Designing a minibinder against a Bacillales SHSP domain protein

The target is an SHSP (small heat shock protein) domain-containing protein from Bacillales, possibly just one domain of it. Its site combines a largely hydrophobic helical surface with strands carrying both nonpolar and charged side chains.

Target sequence: MNPPGNRSSKPDWKGLSAQAGDVLGPEFWQDIASIIPLTGPRVDMYETPQELVVVAEVPGLSSPENIQLSFRDQSLLIRGMLVRPYQVSDEQMRLSERYFGNFERVIRLPGRALTDQMRAQYHNGLLIIRIPLAPPDGEKVIPIQFT

Starting binder, 94 residues: SKYESVINLINLFFELPDIIMMYLPFFSLEKLKFAREKAKKYFGRLENYVNEMLEKIESEKEKEEIRKNFAELRAFVQKLLKKTDEHIEELENQ

Backbone model:
Amino acid sequence: MNPPGNRSSKPDWKGLSAQAGDVLGPEFWQDIASIIPLTGPRVDMYETPQELVVVAEVPGLSSPENIQLSFRDQSLLIRGMLVRPYQVSDEQMRLSERYFGNFERVIRLPGRALTDQMRAQYHNGLLIIRIPLAPPDGEKVIPIQFT
Amino acid sequence: SKYESVINLINLFFELPDIIMMYLPFFSLEKLKFAREKAKKYFGRLENYVNEMLEKIESEKEKEEIRKNFAELRAFVQKLLKKTDEHIEELENQ
Repeated sequence: MNPPGNRSSKPDWKGLSAQAGDVLGPEFWQDIASIIPLTGPRVDMYETPQELVVVAEVPGLSSPENIQLSFRDQSLLIRGMLVRPYQVSDEQMRLSERYFGNFERVIRLPGRALTDQMRAQYHNGLLIIRIPLAPPDGEKVIPIQFT
Repeated sequence: SKYESVINLINLFFELPDIIMMYLPFFSLEKLKFAREKAKKYFGRLENYVNEMLEKIESEKEKEEIRKNFAELRAFVQKLLKKTDEHIEELENQ
């Protein structure tokens, strides 16, 4: 079970997860999962000089009602539901690797992010959120008057 | 090693609250109270484990490092619980 939200690299949660369960009790990770999502869709975030881009892997959304974006306290919340598109019994299932169910992802935005100008689109199973960036500190645009 | 096991668990308790703090603005009152209760429960279990390991570890240098890191964690957890209590009070007064 992997905790969400590590921004720089993935920690080795497999070894740590087993140790935490042995020391803190078998219910520890279940309780943590009730507080924050430990599983869910994958997300990339990258920055260009003009914008921050968040790309979330959320396949199979058929309606805008199944996904919500909200922003508070410099954090972006991506919330939704991935619905299984088929009904089978446990006996019929031979392999099950896709994620289905409720998901939440929170992404901390940098102070330069112009959050009032966010745009989001959904295409080919990807939610793409683009957030313009203010110019870096110390950079000043000096207007030139032509006469 | 026993030292590494203790330090790794202490670091987990530093890292998980960083993640939780990002979600905190979006928590319901019920989830805040649940998170507070669980933080107290699992910090208590970690403290018992740390005390046990301090009795088993022979190196005084390693024991002192554990004490230092755990003291820092205790202070961090107390600040987190205080902030959580304040947020709960704010929501209950709405």

Every structure and binding verdict here comes from computation, not experiment. Each variant is compared with the baseline, the best design so far. Mutations are always in the binder, and target residues are labelled as such.

1. Is there any binding penalty from M to I at position 22 with Y to R at position 23? In helix 1, M22 touches target V106 and R108, while Y23 lies against target I36, P37, R105 and V106, hydrogen bonding to the V106 backbone. Prediction: None, and no bonus either, so the baseline stays. I22 keeps the same partners. R23 loses the hydrogen bond and some packing, which its new salt bridge to target E104 may offset.

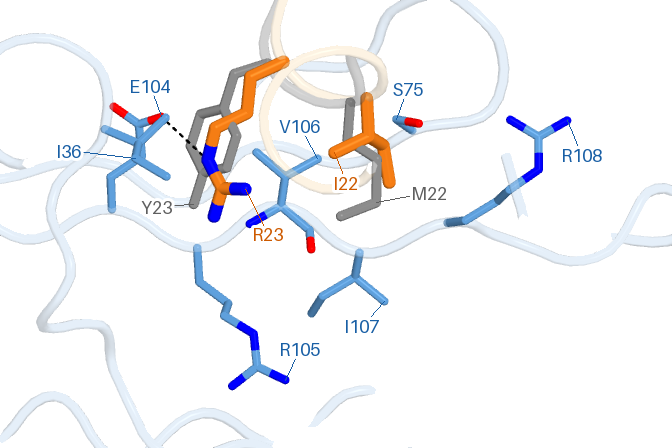
Y to R at position 23 and M to I at position 22 near target I36, E104, V106 and R108, with old side chains gray, new ones orange and target residues blue. Only one of the repeated predictions is pictured each time, with dashes for its possible hydrogen bonds; the text goes by what most predictions agree on, which may be fewer bonds.

2. Is F to A at position 14 with E to A at position 89 favourable or unfavourable for binding? The old residues, in helices 1 and 3, have no lasting target contact. Prediction: Favourable, and both carry forward. Neither alanine engages the target. Binder K31 gains hydrogen bonds to the backbone of target S34 and I35, but the contacts do not show how either mutation helps.

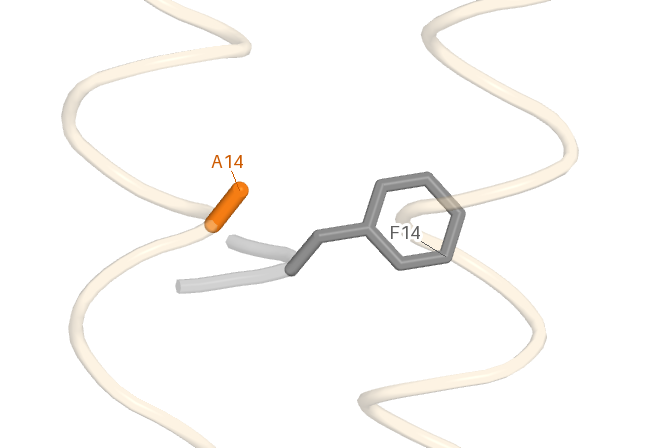
F to A at position 14, with no target residue close enough to draw.

3. Consider A to F at position 14 with D to E at position 18, two helix 1 sites without stable target contacts. Does the pair raise, lower or preserve binding? Prediction: It preserves it, and the baseline stays. Neither new side chain settles on the target, which may explain the tolerance.

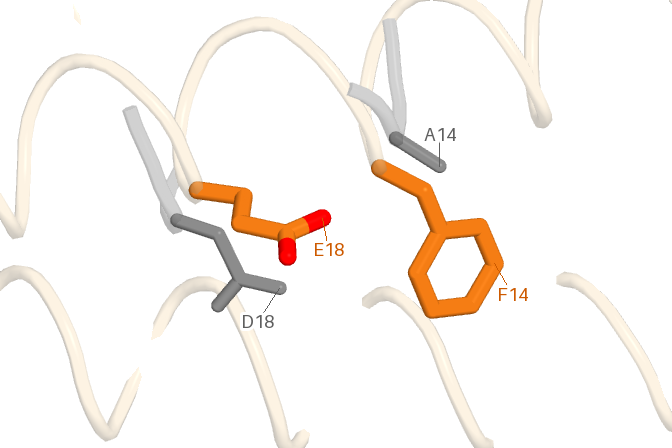
A to F at position 14 and D to E at position 18, with no target residue close enough to draw.

4. Do L to A at position 12, E to D at position 15 and L to I at position 16 together help, hurt or make no difference? In helix 1, L12 touches target L16 and W29, E15 pairs with target K10, and binder L16 meets target F28 and I32. Prediction: They help, and all three carry forward. A12 still touches target L16, D15 grazes target P11, and I16 meets target W13 and F28. The reshaped face may seat the helix better, though no single mutation can be credited.

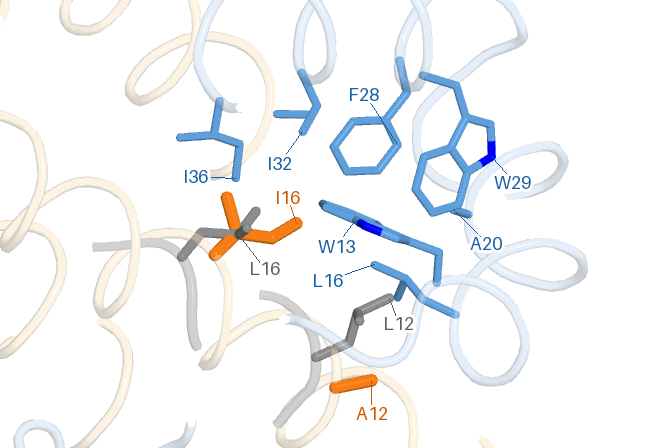
L to I at position 16 and L to A at position 12 near target W13, L16, F28 and W29.

5. Is there any binding penalty from A to L at position 12 with I to R at position 19? A12 touches target L16, and I19, further along helix 1, meets target S9, K10, P11 and I36. Prediction: Yes, a penalty, so neither is kept. L12 adds target W13 and W29, while R19 touches target W13 and I36 and hydrogen bonds to the target P37 backbone. Crowding, or a charge among nonpolar groups, may outweigh the added contacts.

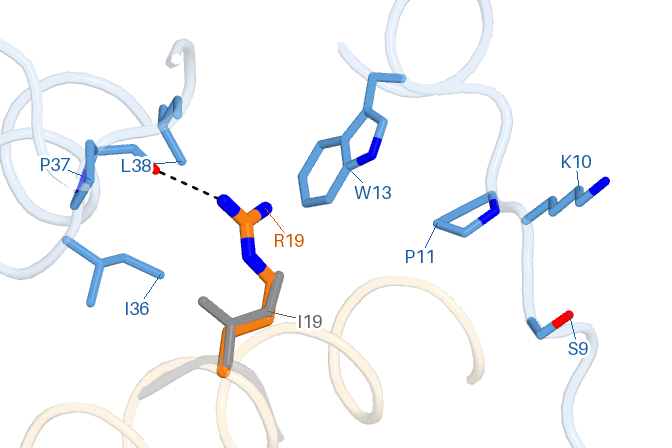
I to R at position 19 near target P11, W13, I36 and P37.

6. Is I to R at position 19 with M to L at position 22 favourable or unfavourable? I19 touches target S9 through P11 and I36. M22 touches target S9, V106 and R108, and its backbone hydrogen bonds to target S75. Prediction: Neither; it looks neutral, and the baseline stays. R19 rests against target W13 and I36, and L22 retains target V106 and R108. Arginine seems tolerable in this combination.

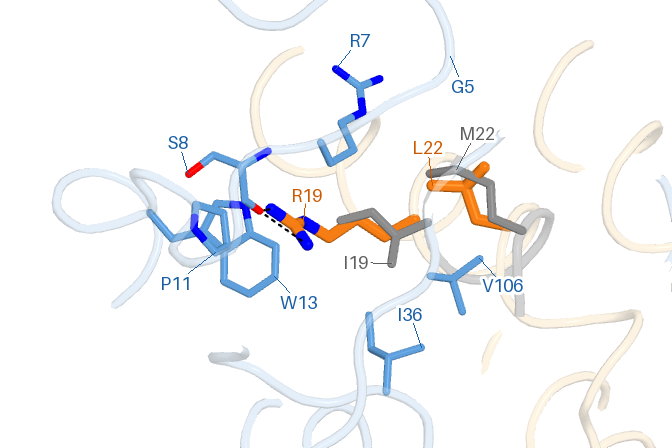
I to R at position 19 and M to L at position 22 near target W13, I36 and V106.

7. Consider F to Q at position 26 with E to Y at position 72. F26 ends helix 1, nestled among target S70, F71, R72, S75 and L77, while binder E72 in helix 3 has no regular target partner. Is binding raised, lowered or preserved? Prediction: Sharply lowered, and the variant is dropped. Q26 only brushes target R72 and V106, and Y72 reaches target M1. Losing the ring's broad contact with the strands is the likelier cause.

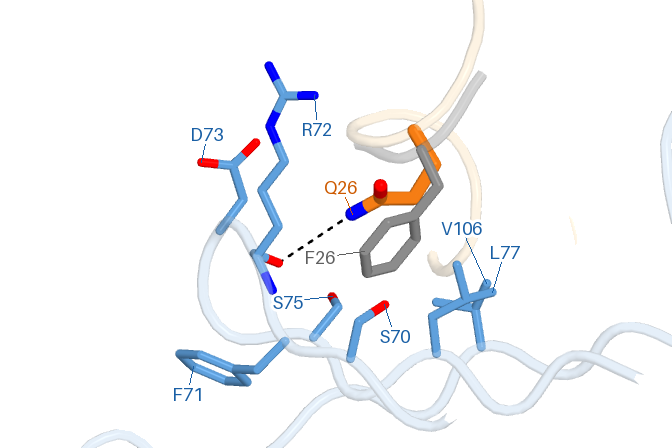
F to Q at position 26 near target S70, F71, R72, S75 and L77.

8. How does I to R at position 19 with K to L at position 41 rate: helpful, harmful or neutral? I19 touches target S9 through P11 and I36, and K41 in helix 2 forms a salt bridge with target E27. Prediction: Harmful, so the baseline stays. R19 again meets target W13 and I36, while L41 disengages. Since variant 6 tolerates R19, the lost salt bridge is a plausible cause.

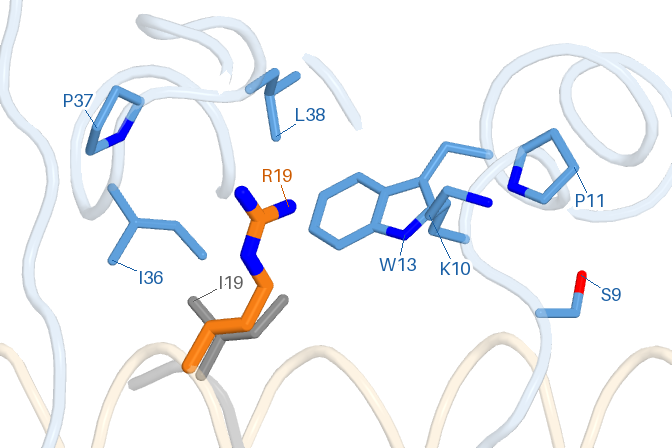
I to R at position 19 beside target S9, K10, P11, W13 and I36.

9. Is there any binding penalty from D to N at position 18 with A to N at position 35? D18 has no lasting target contact, and binder A35 in helix 2 touches target I35. Prediction: Yes, and neither is kept. N35 still touches target I35, but binder F27 no longer does. A larger, polar group may disturb this hydrophobic cluster, though the lost charge at 18 could also matter.

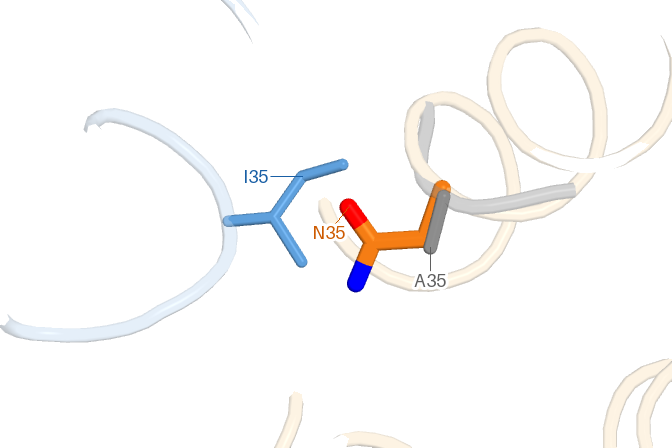
A to N at position 35 beside target I35.

10. Is R to H at position 45 with E to F at position 72 favourable or unfavourable? R45 in helix 2 touches target L24, hydrogen bonds to its backbone and pairs with target E27; binder E72 has no stable target contact. Prediction: Neither, so the baseline stays. H45 keeps both interactions with target L24, and F72 touches target M1. The salt bridge disappears, suggesting that it is dispensable or compensated.

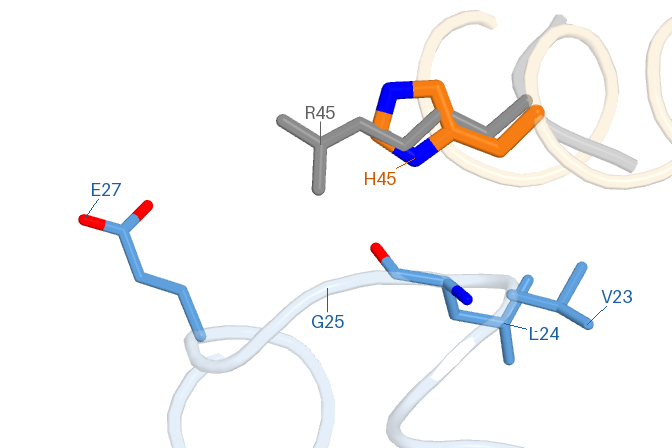
R to H at position 45 near target V23, L24, G25 and E27.

11. Consider D to K at position 18 with Y to S at position 42. D18 lacks a regular target partner, while Y42 in helix 2 covers target L24, F28 and D31, hydrogen bonding to the last. Is binding raised, lowered or preserved? Prediction: Lowered, and the variant is dropped. K18 finds no partner, and S42 retains only target F28. Serine is probably too short to replace tyrosine's packing and hydrogen bond, although the charge reversal may contribute.

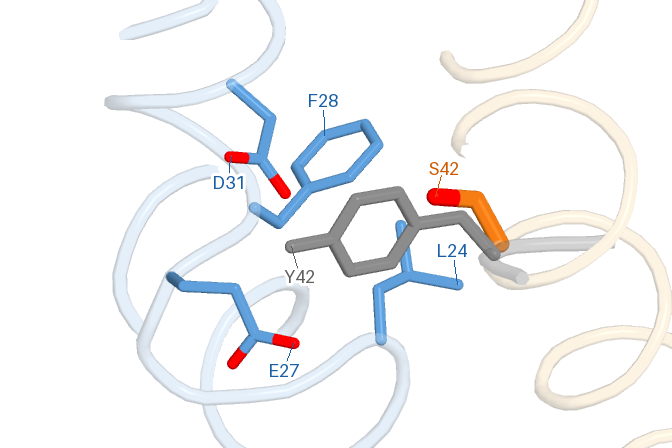
Y to S at position 42 near target L24, E27, F28 and D31.

12. Do P to K at position 25 and Y to Q at position 49 help, hurt or make no difference? P25, late in helix 1, touches target R72 and D73, and Y49 in helix 2 touches target V23. Prediction: They hurt, so neither is kept. K25 gains hydrogen bonds to target D73 and S75 but approaches the positive target R108, while Q49 still meets target V23. Charge repulsion or poorer hydrophobic cover could be responsible.

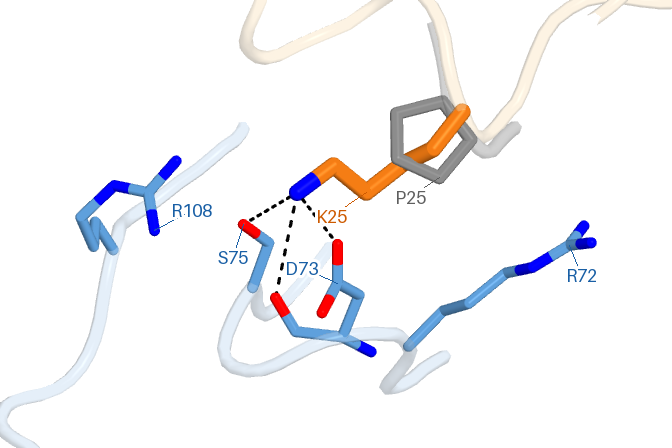
P to K at position 25 near target R72, D73, S75 and R108.

13. Is there any binding penalty from A to F at position 14 with H to Y at position 87? A14 has no lasting target contact, and H87 in helix 3 only grazes target D73. Prediction: None; it is a bonus, and both carry forward. F14 remains unengaged, while Y87 lies against target R72 and hydrogen bonds to target D73. Binder E90 also pairs with target R72. Tyrosine's longer reach probably explains the gain, since variant 3 has F14 and that salt bridge without benefit.

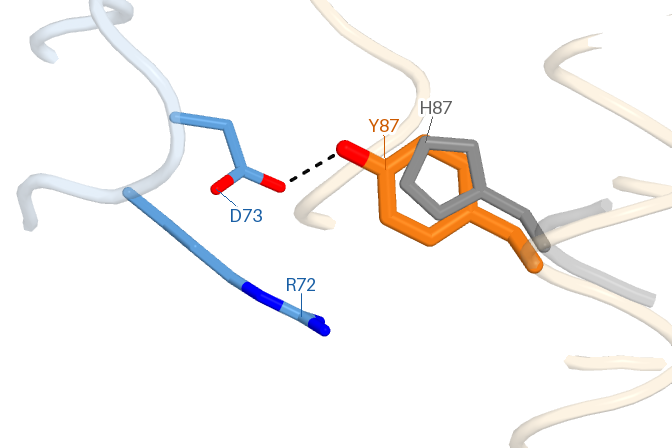
H to Y at position 87 near target R72 and D73.

14. Is E to Q at position 4 with Y to K at position 87 favourable or unfavourable? E4, early in helix 1, has no stable target contact, whereas Y87 engages target R72 and D73. Prediction: Unfavourable, so the baseline stays. Neither new residue holds the target, and binder E90 loses its salt bridge. Lysine probably substitutes poorly for a ring beside a positive arginine.

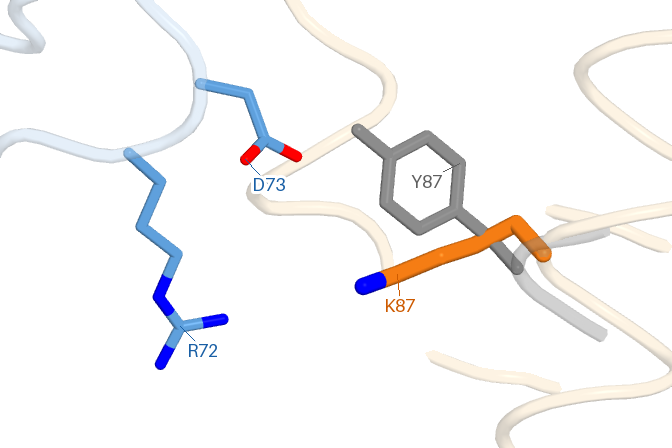
Y to K at position 87 near target R72 and D73.

15. Consider P to A at position 25 with Y to L at position 42. P25 touches target R72 and D73, and Y42 meets target L24, F28 and D31. Is binding raised, lowered or preserved? Prediction: Greatly lowered, and neither is kept. A25 retains proline's contacts, but L42 touches only target F28 and cannot make tyrosine's hydrogen bond. This points to position 42, as in variant 11, though losing proline's rigidity may add to the cost.

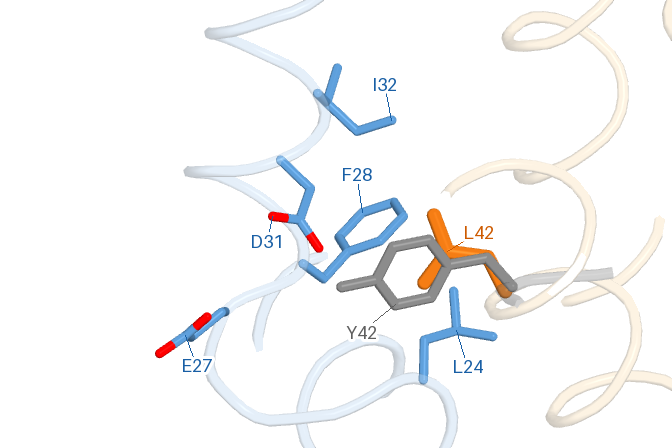
Y to L at position 42 near target L24, F28, D31 and I32.

The best design is variant 13, predicted to bind far better than the start. It carries L to A at position 12, E to D at position 15, L to I at position 16, H to Y at position 87 and E to A at position 89. Position 14 is back to its original F.

Final sequence: SKYESVINLINAFFDIPDIIMMYLPFFSLEKLKFAREKAKKYFGRLENYVNEMLEKIESEKEKEEIRKNFAELRAFVQKLLKKTDEYIAELENQ

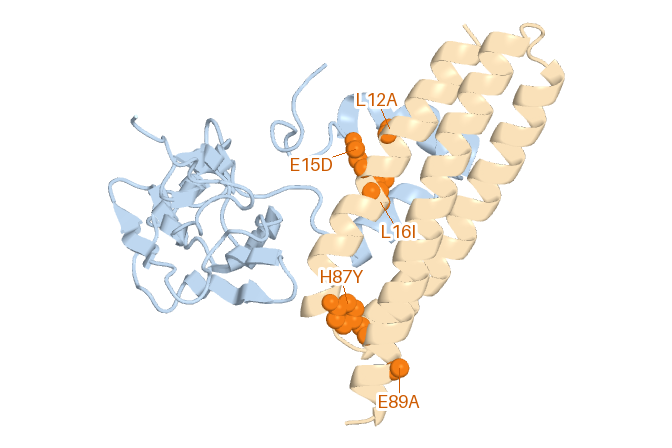
The whole final complex, with the target pale blue, the binder pale orange and side chains that differ from the start as orange spheres.

The predictions favour aromatic side chains at three binder positions: F26 against the target's strands, Y42 across target L24, F28 and D31, and Y87 beside target R72 and D73. Both tyrosines combine packing with a hydrogen bond. They also favour A12, D15 and I16 as a set, a small nonpolar residue at 35 and a positive one at 41 facing target E27. P25, Y49 and an acid at 18, which pairs with target R108 in the final model, look worth keeping, while positions 22, 23 and 45 appear more tolerant.

Because the mutations come in groups, these individual preferences are inferences. On that basis, the predictions argue against removing the three rings, putting a larger polar group at 35 or bringing lysine near target R108, and they show no advantage in replacing I19 with arginine.